Nanobody variants against an ASCH domain-containing protein

The target was an ASCH domain-containing protein from Candidatus Pacearchaeota.

Target sequence: MKIKSSKPIGKIVKGDKMKVNGKELVVDAHYVFEDYKTTKEMLIELYDPKAKEDAGDFQLRYFDDQVEDTIKFYELKVIVYEDVEIKSLEW

Starting nanobody (VHH), numbered sequentially along the chain: QLQLVESGGGLVQAGGSMRLSCAASGSISKRRMGWHRQAPGKQRELVAAILGDNTYYDDSVKGRFTISRDNTKNTVYLQMNSLKVEDTAVYYCARARIIRGENYYYWGQGTQVTVSS

Predicted structure:
Amino acid sequence: MKIKSSKPIGKIVKGDKMKVNGKELVVDAHYVFEDYKTTKEMLIELYDPKAKEDAGDFQLRYFDDQVEDTIKFYELKVIVYEDVEIKSLEW
Amino acid sequence: QLQLVESGGGLVQAGGSMRLSCAASGSISKRRMGWHRQAPGKQRELVAAILGDNTYYDDSVKGRFTISRDNTKNTVYLQMNSLKVEDTAVYYCARARIIRGENYYYWGQGTQVTVSS
């Protein structure tokens, strides 16, 4: 997995852009999904601005104490979020 | 609000086939549409869904049920083959919206499917 970052992942906010596997996505939200005291599971909501109607919904989820080791990418397929292997991640 | 009206349910023998229809009051071509079912005493469960040319099926119906749509008629179909008694349920057409990982549904009134042995 290749990561290229312009700032700490924790500083990503609504309106920022991210590129995952070459696809340009826009951040819709970034929040704590679950707080485990010693680490937090963070969730970034992403959308494809070129997608039509109900398509183009994605998520990144990661634990903030081990970003590279825990970050996962999900695509909302027809009705469930499914894992997508991260080959490259850029923000 | 998109309105959904199901039809085509009824009584069928095990091993038989039935096609359900769901007429929508507006366009469905780019919208996440699906069929759910609710057996007596059970929770409503997803059966099949369609978005664009892509489909999703619950494992219990894969290979037996087919979801499809006709965008010119704003209609979603569920073709049910090799029906089993456990397929007996009220079947609901739905539009799903998924917002921040949570599912929001707009339901039709439902149509009863009864599979007799």
């Amino acid at each position: 997995m290749k990561i290229k970052s312009s700032k700490p992942i924790g500083k990503i906010v609504k309106g920022d852009k991210m590129k995952v596997n070459g696809k340009e996505l826009v951040v819709d939200a970034h929040y704590v999904f679950e707080d485990y005291k010693t680490t937090k599971e963070m969730l970034i909501e992403l959308y494809d601005p070129k997608a039509k109607e109900d398509a183009g919904d994605f998520q990144l989820r990661y634990f903030d104490d081990q970003v590279e080791d825990t970050i996962k990418f999900y695509e909302l397929k027809v009705i469930v979020y499914e894992d997508v292997e991260i080959k490259s991640l850029e923000w | 609000q998109l309105q959904l009206v199901e039809s085509g349910g009824g009584l069928v023998q095990a091993g038989g086939s039935m096609r359900l229809s769901c007429a929508a009051s507006g366009s469905i071509s780019k919208r996440r549409m699906g069929w759910h079912r609710q057996a007596p005493g059970k929770q409503r469960e997803l059966v099949a869904a369609i978005l664009g040319d892509n489909t999703y099926y619950d494992d219990s119906v894969k290979g037996r049920f087919t979801i499809s749509r006709d965008n010119t008629k704003n209609t979603v179909y569920l073709q049910m083959n090799s029906l089993k008694v456990e397929d007996t349920a009220v079947y609901y057409c739905a539009r799903a919206r998924i917002i921040r990982g949570e599912n929001y549904y707009y339901w039709g009134q439902g149509t009863q499917v009864t599979v007799s042995s």

All structures and outcomes described here were computed predictions, and none was confirmed by experiment.

The first candidate, R32I, was predicted to bind more weakly than the starting design, which remained the reference. Arg32 in the binder's CDR1 had hydrogen-bonded to the backbone of target Asp54 and Val78 while lying against Leu76 and Ile79. The variant could not be placed reliably, but an isoleucine side chain cannot donate hydrogen bonds, so the edit probably removed a link between these target loops.

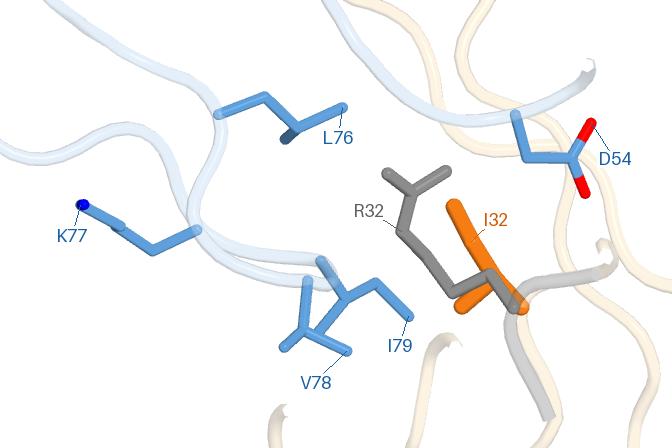
R32I beside target Asp54, Leu76, Lys77, Val78 and Ile79, with the old side chain in gray, the new one in orange and target residues in blue. In every panel, a dashed line is a polar contact in that particular model; the discussion ignores those that don't recur across predictions.

R31Y+I98F came out far behind in the prediction. Binder Arg31 had formed a salt bridge with target Glu53, and Ile98 in CDR3 had rested on target Leu76 and Ile79. The pair removed a charge and added aromatic bulk, but without a dependable structure or separate variants in this background, neither edit could be blamed alone.

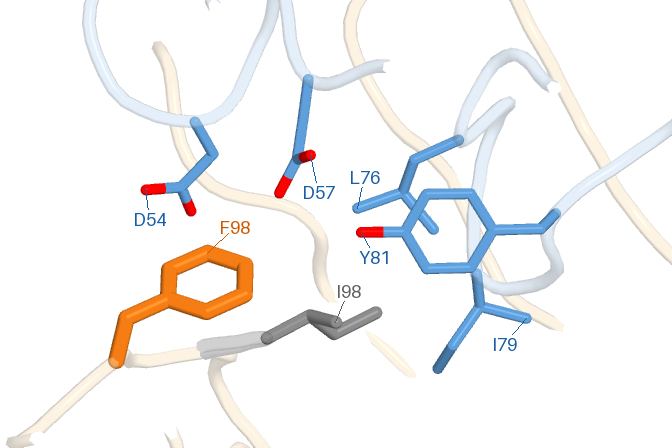
I98F, laid onto the earlier design's pose, with target Asp54, Asp57, Leu76, Ile79 and Tyr81.

With I98L, the nanobody was less likely to bind, by the model. Leucine preserved the size and hydrophobicity of isoleucine while moving its branch point. The fit against target Leu76 and Ile79 may therefore have depended on shape in this background, although the new contacts were too uncertain to read.

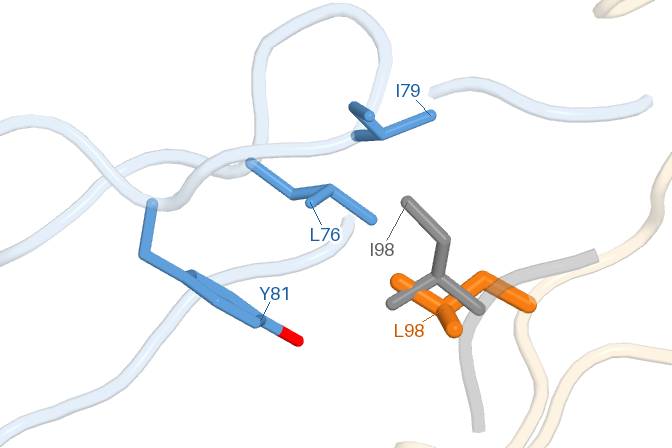
I98L near target Leu76, Ile79 and Tyr81.

The CDR3 candidate R95Y was expected to be a weaker binder. Arg95 had paired with the carboxylate of target Asp54, a salt bridge that neutral tyrosine could not reproduce. Losing it was a plausible cause, though the model settled on no clear arrangement for the complex.

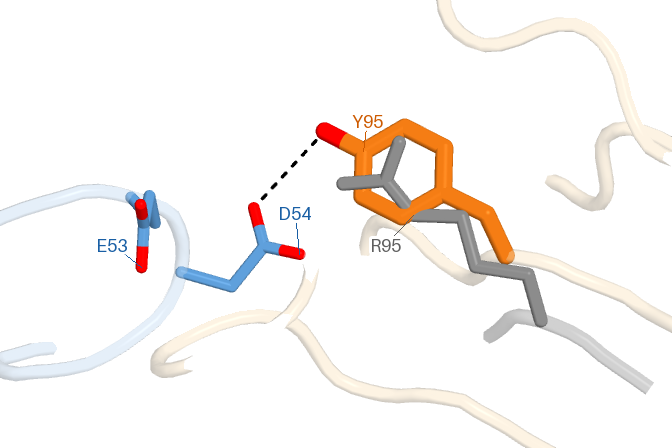
R95Y next to target Glu53 and Asp54.

K30T, in CDR1, was predicted to bind more tightly and became the reference. Lys30 had placed its positive charge close to target Lys52. Threonine still touched Lys52, kept the main-chain hydrogen bond with target Asp54 and added a hydrogen bond to Glu53. Target Glu53 also gained packing from binder Arg31 and a salt bridge from Arg95, while binder Arg32 lost contact with target Ile79. Relief of charge repulsion probably contributed to the gain.

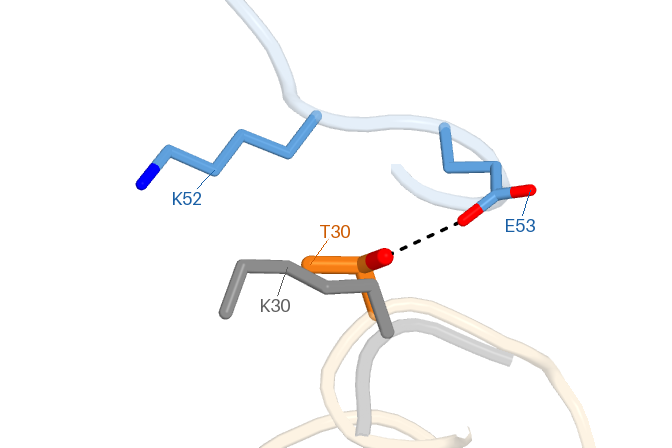
K30T with target Lys52 and Glu53.

Adding N103W gave a candidate that came out ahead in the prediction, and the edit was carried forward with K30T. Asn103 in CDR3 had only grazed target Ile79, whereas tryptophan lay against both Leu76 and Ile79. Its broad ring seemed better suited to covering this hydrophobic patch. Nearby packing shifted as well: binder Ala49 met Ile79, Ile98 drew away from Leu76 and Ile79, and Leu51 left target Val78.

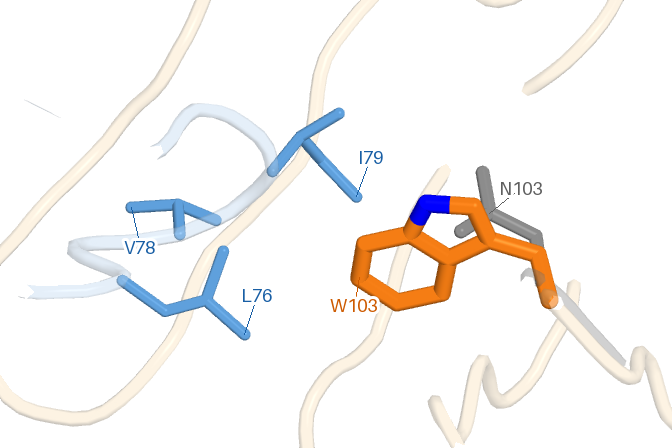
N103W beside target Leu76, Val78 and Ile79.

R31L left predicted binding about the same and was not kept. Leucine stayed against target Glu53 but gave up the arginine's salt bridge to it and its contact with Asp54, and binder Ala49 slipped off target Ile79. A positive charge at binder position 31 thus appeared dispensable.

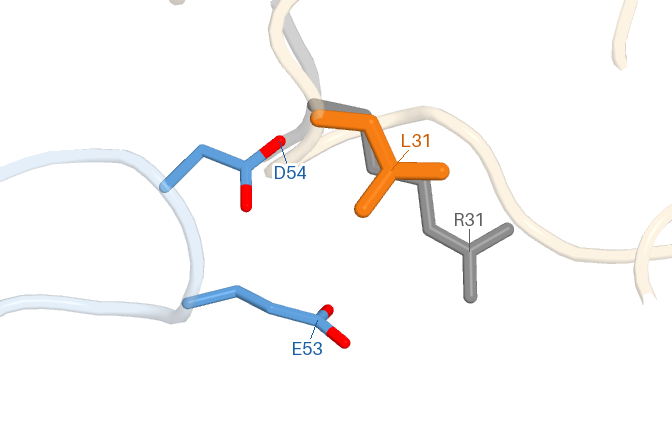
R31L near target Glu53 and Asp54.

The pair L51K+I98Q was predicted to bind more weakly than the reference. Lys51 in CDR2 retained leucine's contact with target Asp54 and hydrogen-bonded to its backbone. Gln98, replacing a now loosely engaged isoleucine, reached target Leu76 and bonded to Tyr81. Binder Arg32 gained a bond to the backbone of target Lys77, but Thr30 lost its main-chain bond to Asp54, and binder Ala49 and Tyr56 parted from target Ile79 and Val80, respectively. These losses may have outweighed the new polar contacts.

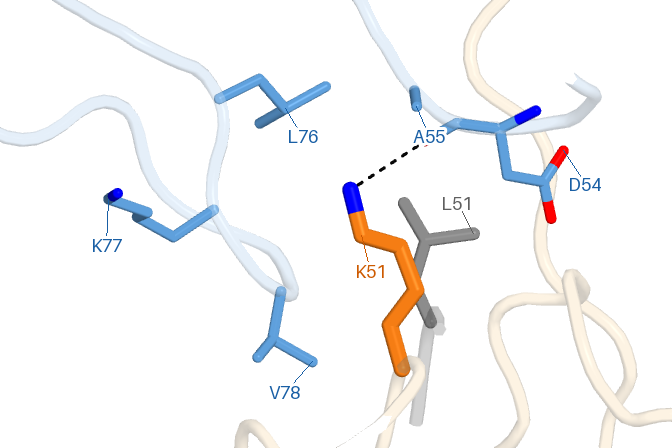
L51K among target Asp54, Ala55, Leu76, Lys77 and Val78.

I98F alone came out level with the reference in the prediction and was not adopted. Phenylalanine settled against target Leu76 and Tyr81, which isoleucine had scarcely reached. The added contact brought no evident benefit, perhaps because binder Trp103 already covered part of that surface.

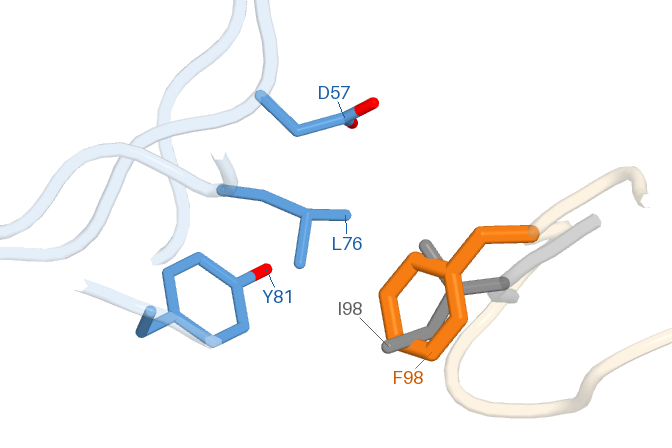
I98F with target Asp57, Leu76 and Tyr81.

R31Y+A96M was expected to be a stronger binder, and both edits joined K30T and N103W in the reference. Binder Tyr31 lay against target Glu53 without the former salt bridge or Asp54 contact. Met96 in CDR3 only skimmed target Asp54, as alanine had, and brushed Ile79. Meanwhile, binder Thr30 lost its hydrogen bond to Glu53, Arg32 its packing against Asp54, and Ala49 its packing against Ile79. The contacts did not explain the gain, and neither edit could be credited separately.

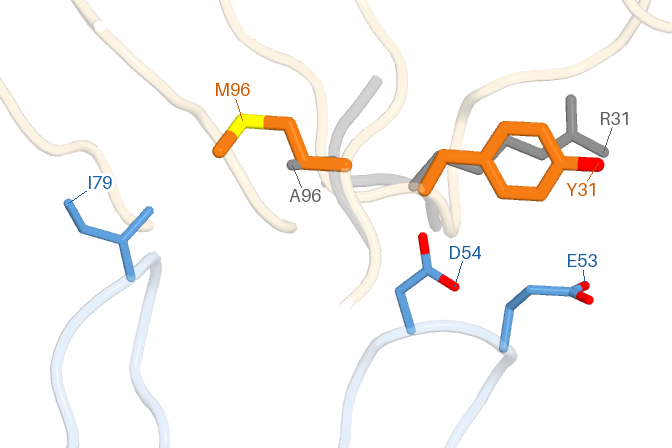
R31Y+A96M with target Glu53, Asp54 and Ile79.

By the model, A49Y was far less likely to bind than this new reference. Ala49 in CDR2 had sat at the very edge of contact with target Val78 and Ile79. No trustworthy complex emerged with tyrosine, possibly because the space there was too small for an aromatic ring.

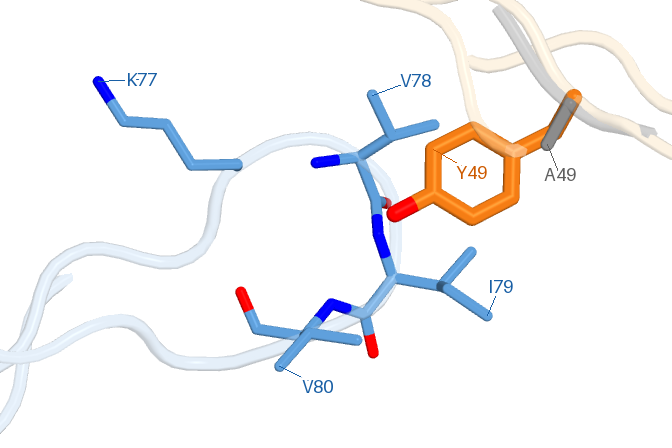
A49Y, superimposed on the earlier design's pose, with target Lys77, Val78, Ile79 and Val80.

On its own, L51K was predicted to bind much more weakly. Leu51 had rested against target Asp54 and Ala55, whereas lysine formed salt bridges with Glu53 and Asp57. Further salt bridges joined binder Arg32 to Asp57 and Arg97 to Asp54, but the backbone hydrogen bonds linking binder Thr30 and Arg32 to Asp54 disappeared. The added charge pairs apparently could not replace that close alignment with the target loop.

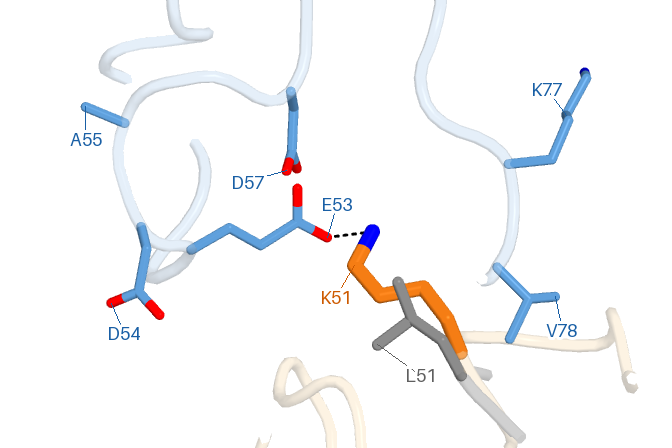
L51K with target Glu53, Asp54, Ala55, Asp57, Lys77 and Val78.

R95N fell far behind in the prediction. Asparagine still reached target Asp54, but with a neutral hydrogen bond in place of the salt bridge. Binder Arg32 regained packing against Asp54, and Leu51 lost touch with target Ala55. Together with R95Y, this suggested that position 95 needed a positive charge, beyond the ability to hydrogen-bond.

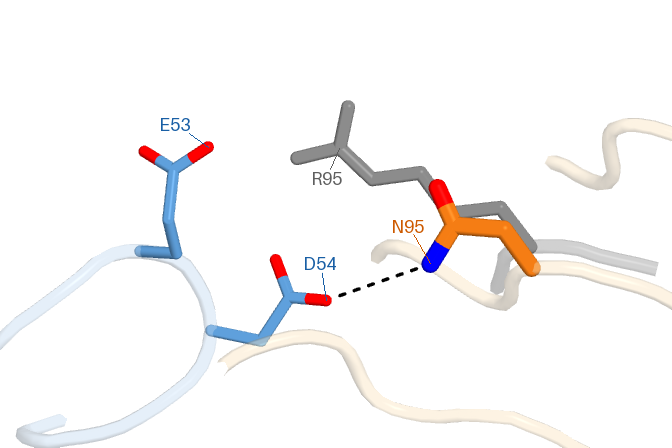
R95N beside target Glu53 and Asp54.

The candidate L51S+R95Y was expected to be a much weaker binder. Its structure was uncertain, but serine offered less surface than leucine to target Asp54 and Ala55, and tyrosine removed the charge facing Asp54. The outcome agreed with the earlier R95Y result, although the share due to serine remained unknown.

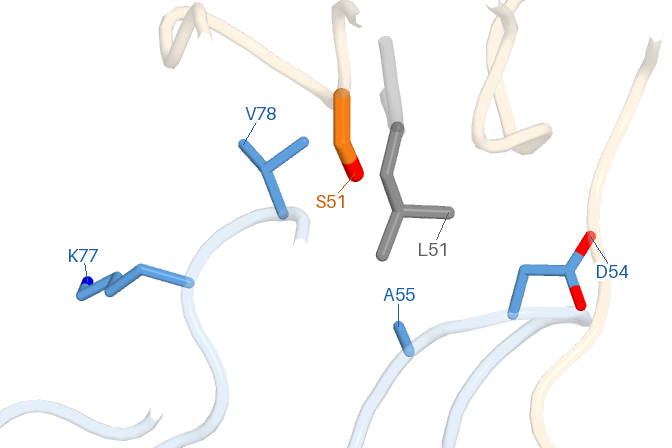
L51S near target Asp54, Ala55, Lys77 and Val78.

N54I+G101K made binding less likely, by the model. In the binder's CDR2, Ile54 pressed against target Val78, which asparagine had hardly touched. In CDR3, Lys101 reached the target's Tyr31 and Phe33, where glycine had only approached Glu45. Binder Arg32 and Leu51 also gained packing against Val78. These added contacts did not account for the decline, and the edits were not tested apart.

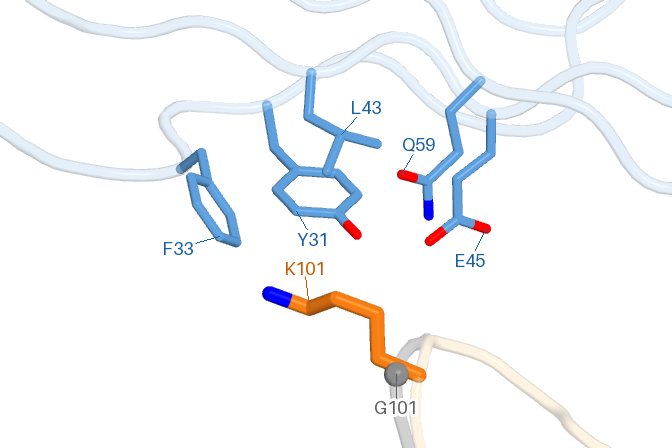
G101K with target Tyr31, Phe33, Leu43, Glu45 and Gln59.

A49L was predicted to bind far more weakly. Leucine made the full contact with target Val78 and Ile79 that alanine had lacked, but the binder's framework residue Leu46 lost its own contact with Ile79. As with tyrosine at position 49, extra bulk seemed to disturb an already close fit.

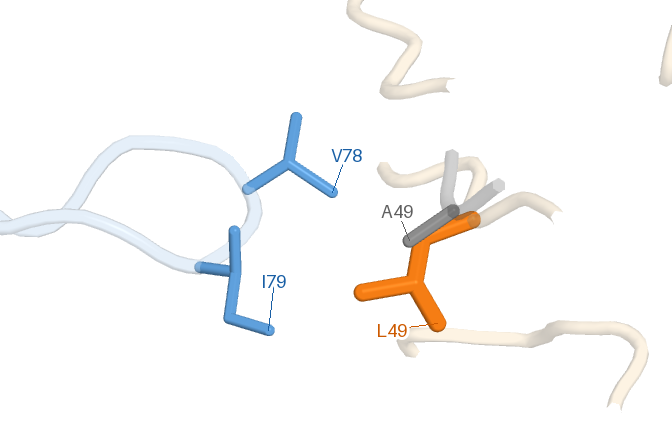
A49L next to target Val78 and Ile79.

With Y31V+L51H, the design came out far behind in the prediction. Valine still touched target Glu53, and histidine kept leucine's contacts with target Asp54 and Ala55 while adding Val78. However, the main-chain hydrogen bond between binder Thr30 and Asp54 was lost, as in both candidates containing L51K. That pattern pointed toward position 51, though a cost from valine could not be excluded.

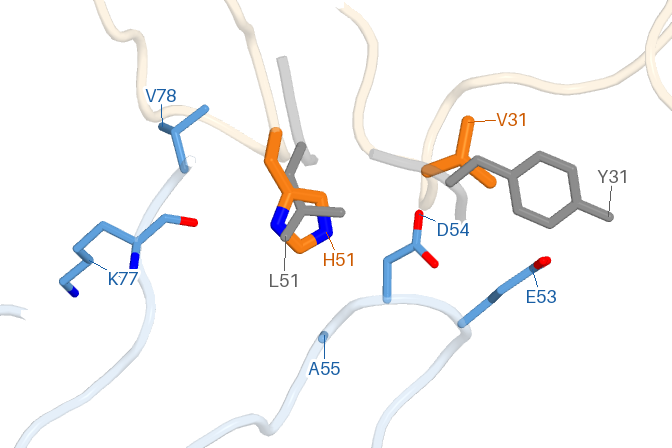
Y31V+L51H with target Glu53, Asp54, Ala55, Lys77 and Val78.

Y56K, in CDR2, was about as likely to bind as the reference, by the model, and was not retained. Lysine lay along target Val78 and Ile79 as tyrosine had, and binder Arg32 gained packing against target Asp54. The lysine's aliphatic stem presumably stood in for the ring.

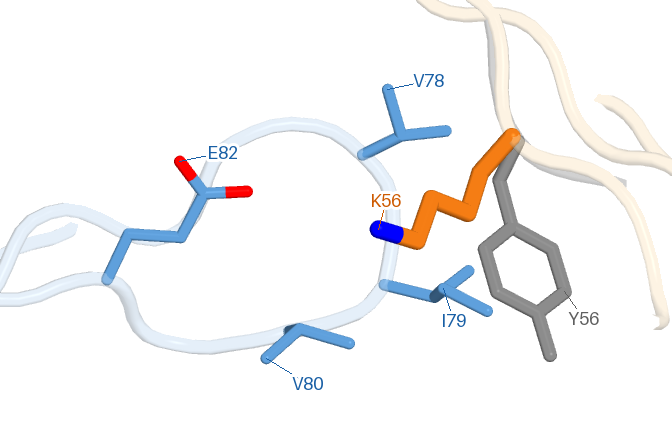
Y56K beside target Val78, Ile79, Val80 and Glu82.

The highest-ranked design carried K30T+R31Y+A96M+N103W. It was predicted to bind far more tightly than the starting nanobody, and its interface was modelled with confidence.

Final sequence: QLQLVESGGGLVQAGGSMRLSCAASGSISTYRMGWHRQAPGKQRELVAAILGDNTYYDDSVKGRFTISRDNTKNTVYLQMNSLKVEDTAVYYCARMRIIRGEWYYYWGQGTQVTVSS

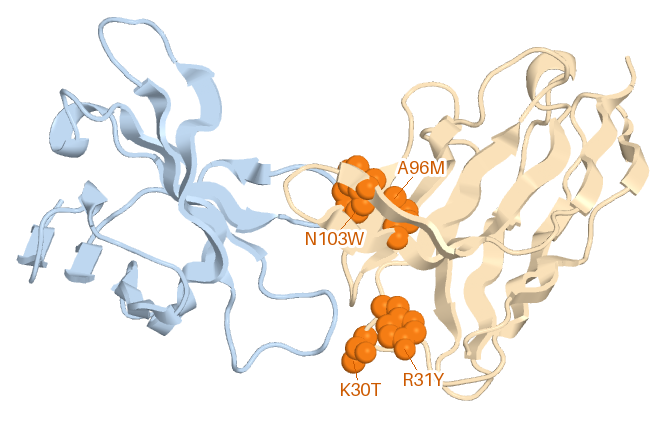
The whole final complex, with the target in pale blue, the binder in pale orange and the side chains that differ from the start as orange spheres.

Overall, the predictions favored a binder that held the target's Lys52 to Ala55 loop through backbone hydrogen bonds and a well-placed charge. This meant arginine at binder position 32 to bridge the backbones of target Asp54 and Val78, arginine at 95 to pair with Asp54, and a small neutral polar residue such as threonine at 30, beside target Lys52. Leucine was preferred at 51, where every candidate carrying a replacement fell behind. Position 31 needed no charge, and tyrosine there was favored in combination with Met96. Binder Arg100 formed salt bridges with target Asp28 and Glu45 in the final model, despite lying near Lys14, but its contribution was never tested.

At the target's hydrophobic Leu76, Val78 and Ile79 patch, the predictions favored tryptophan at binder position 103 and a small alanine at 49, with Leu46 resting against Ile79. Position 56 accepted tyrosine or lysine, and position 98 tolerated phenylalanine in a design that already had Thr30 and Trp103. The predictions disfavored lysine at 30 or 51, bulk at 49, removal of either Arg32 or Arg95, and new contacts made at the expense of the backbone hydrogen bonds to target Asp54.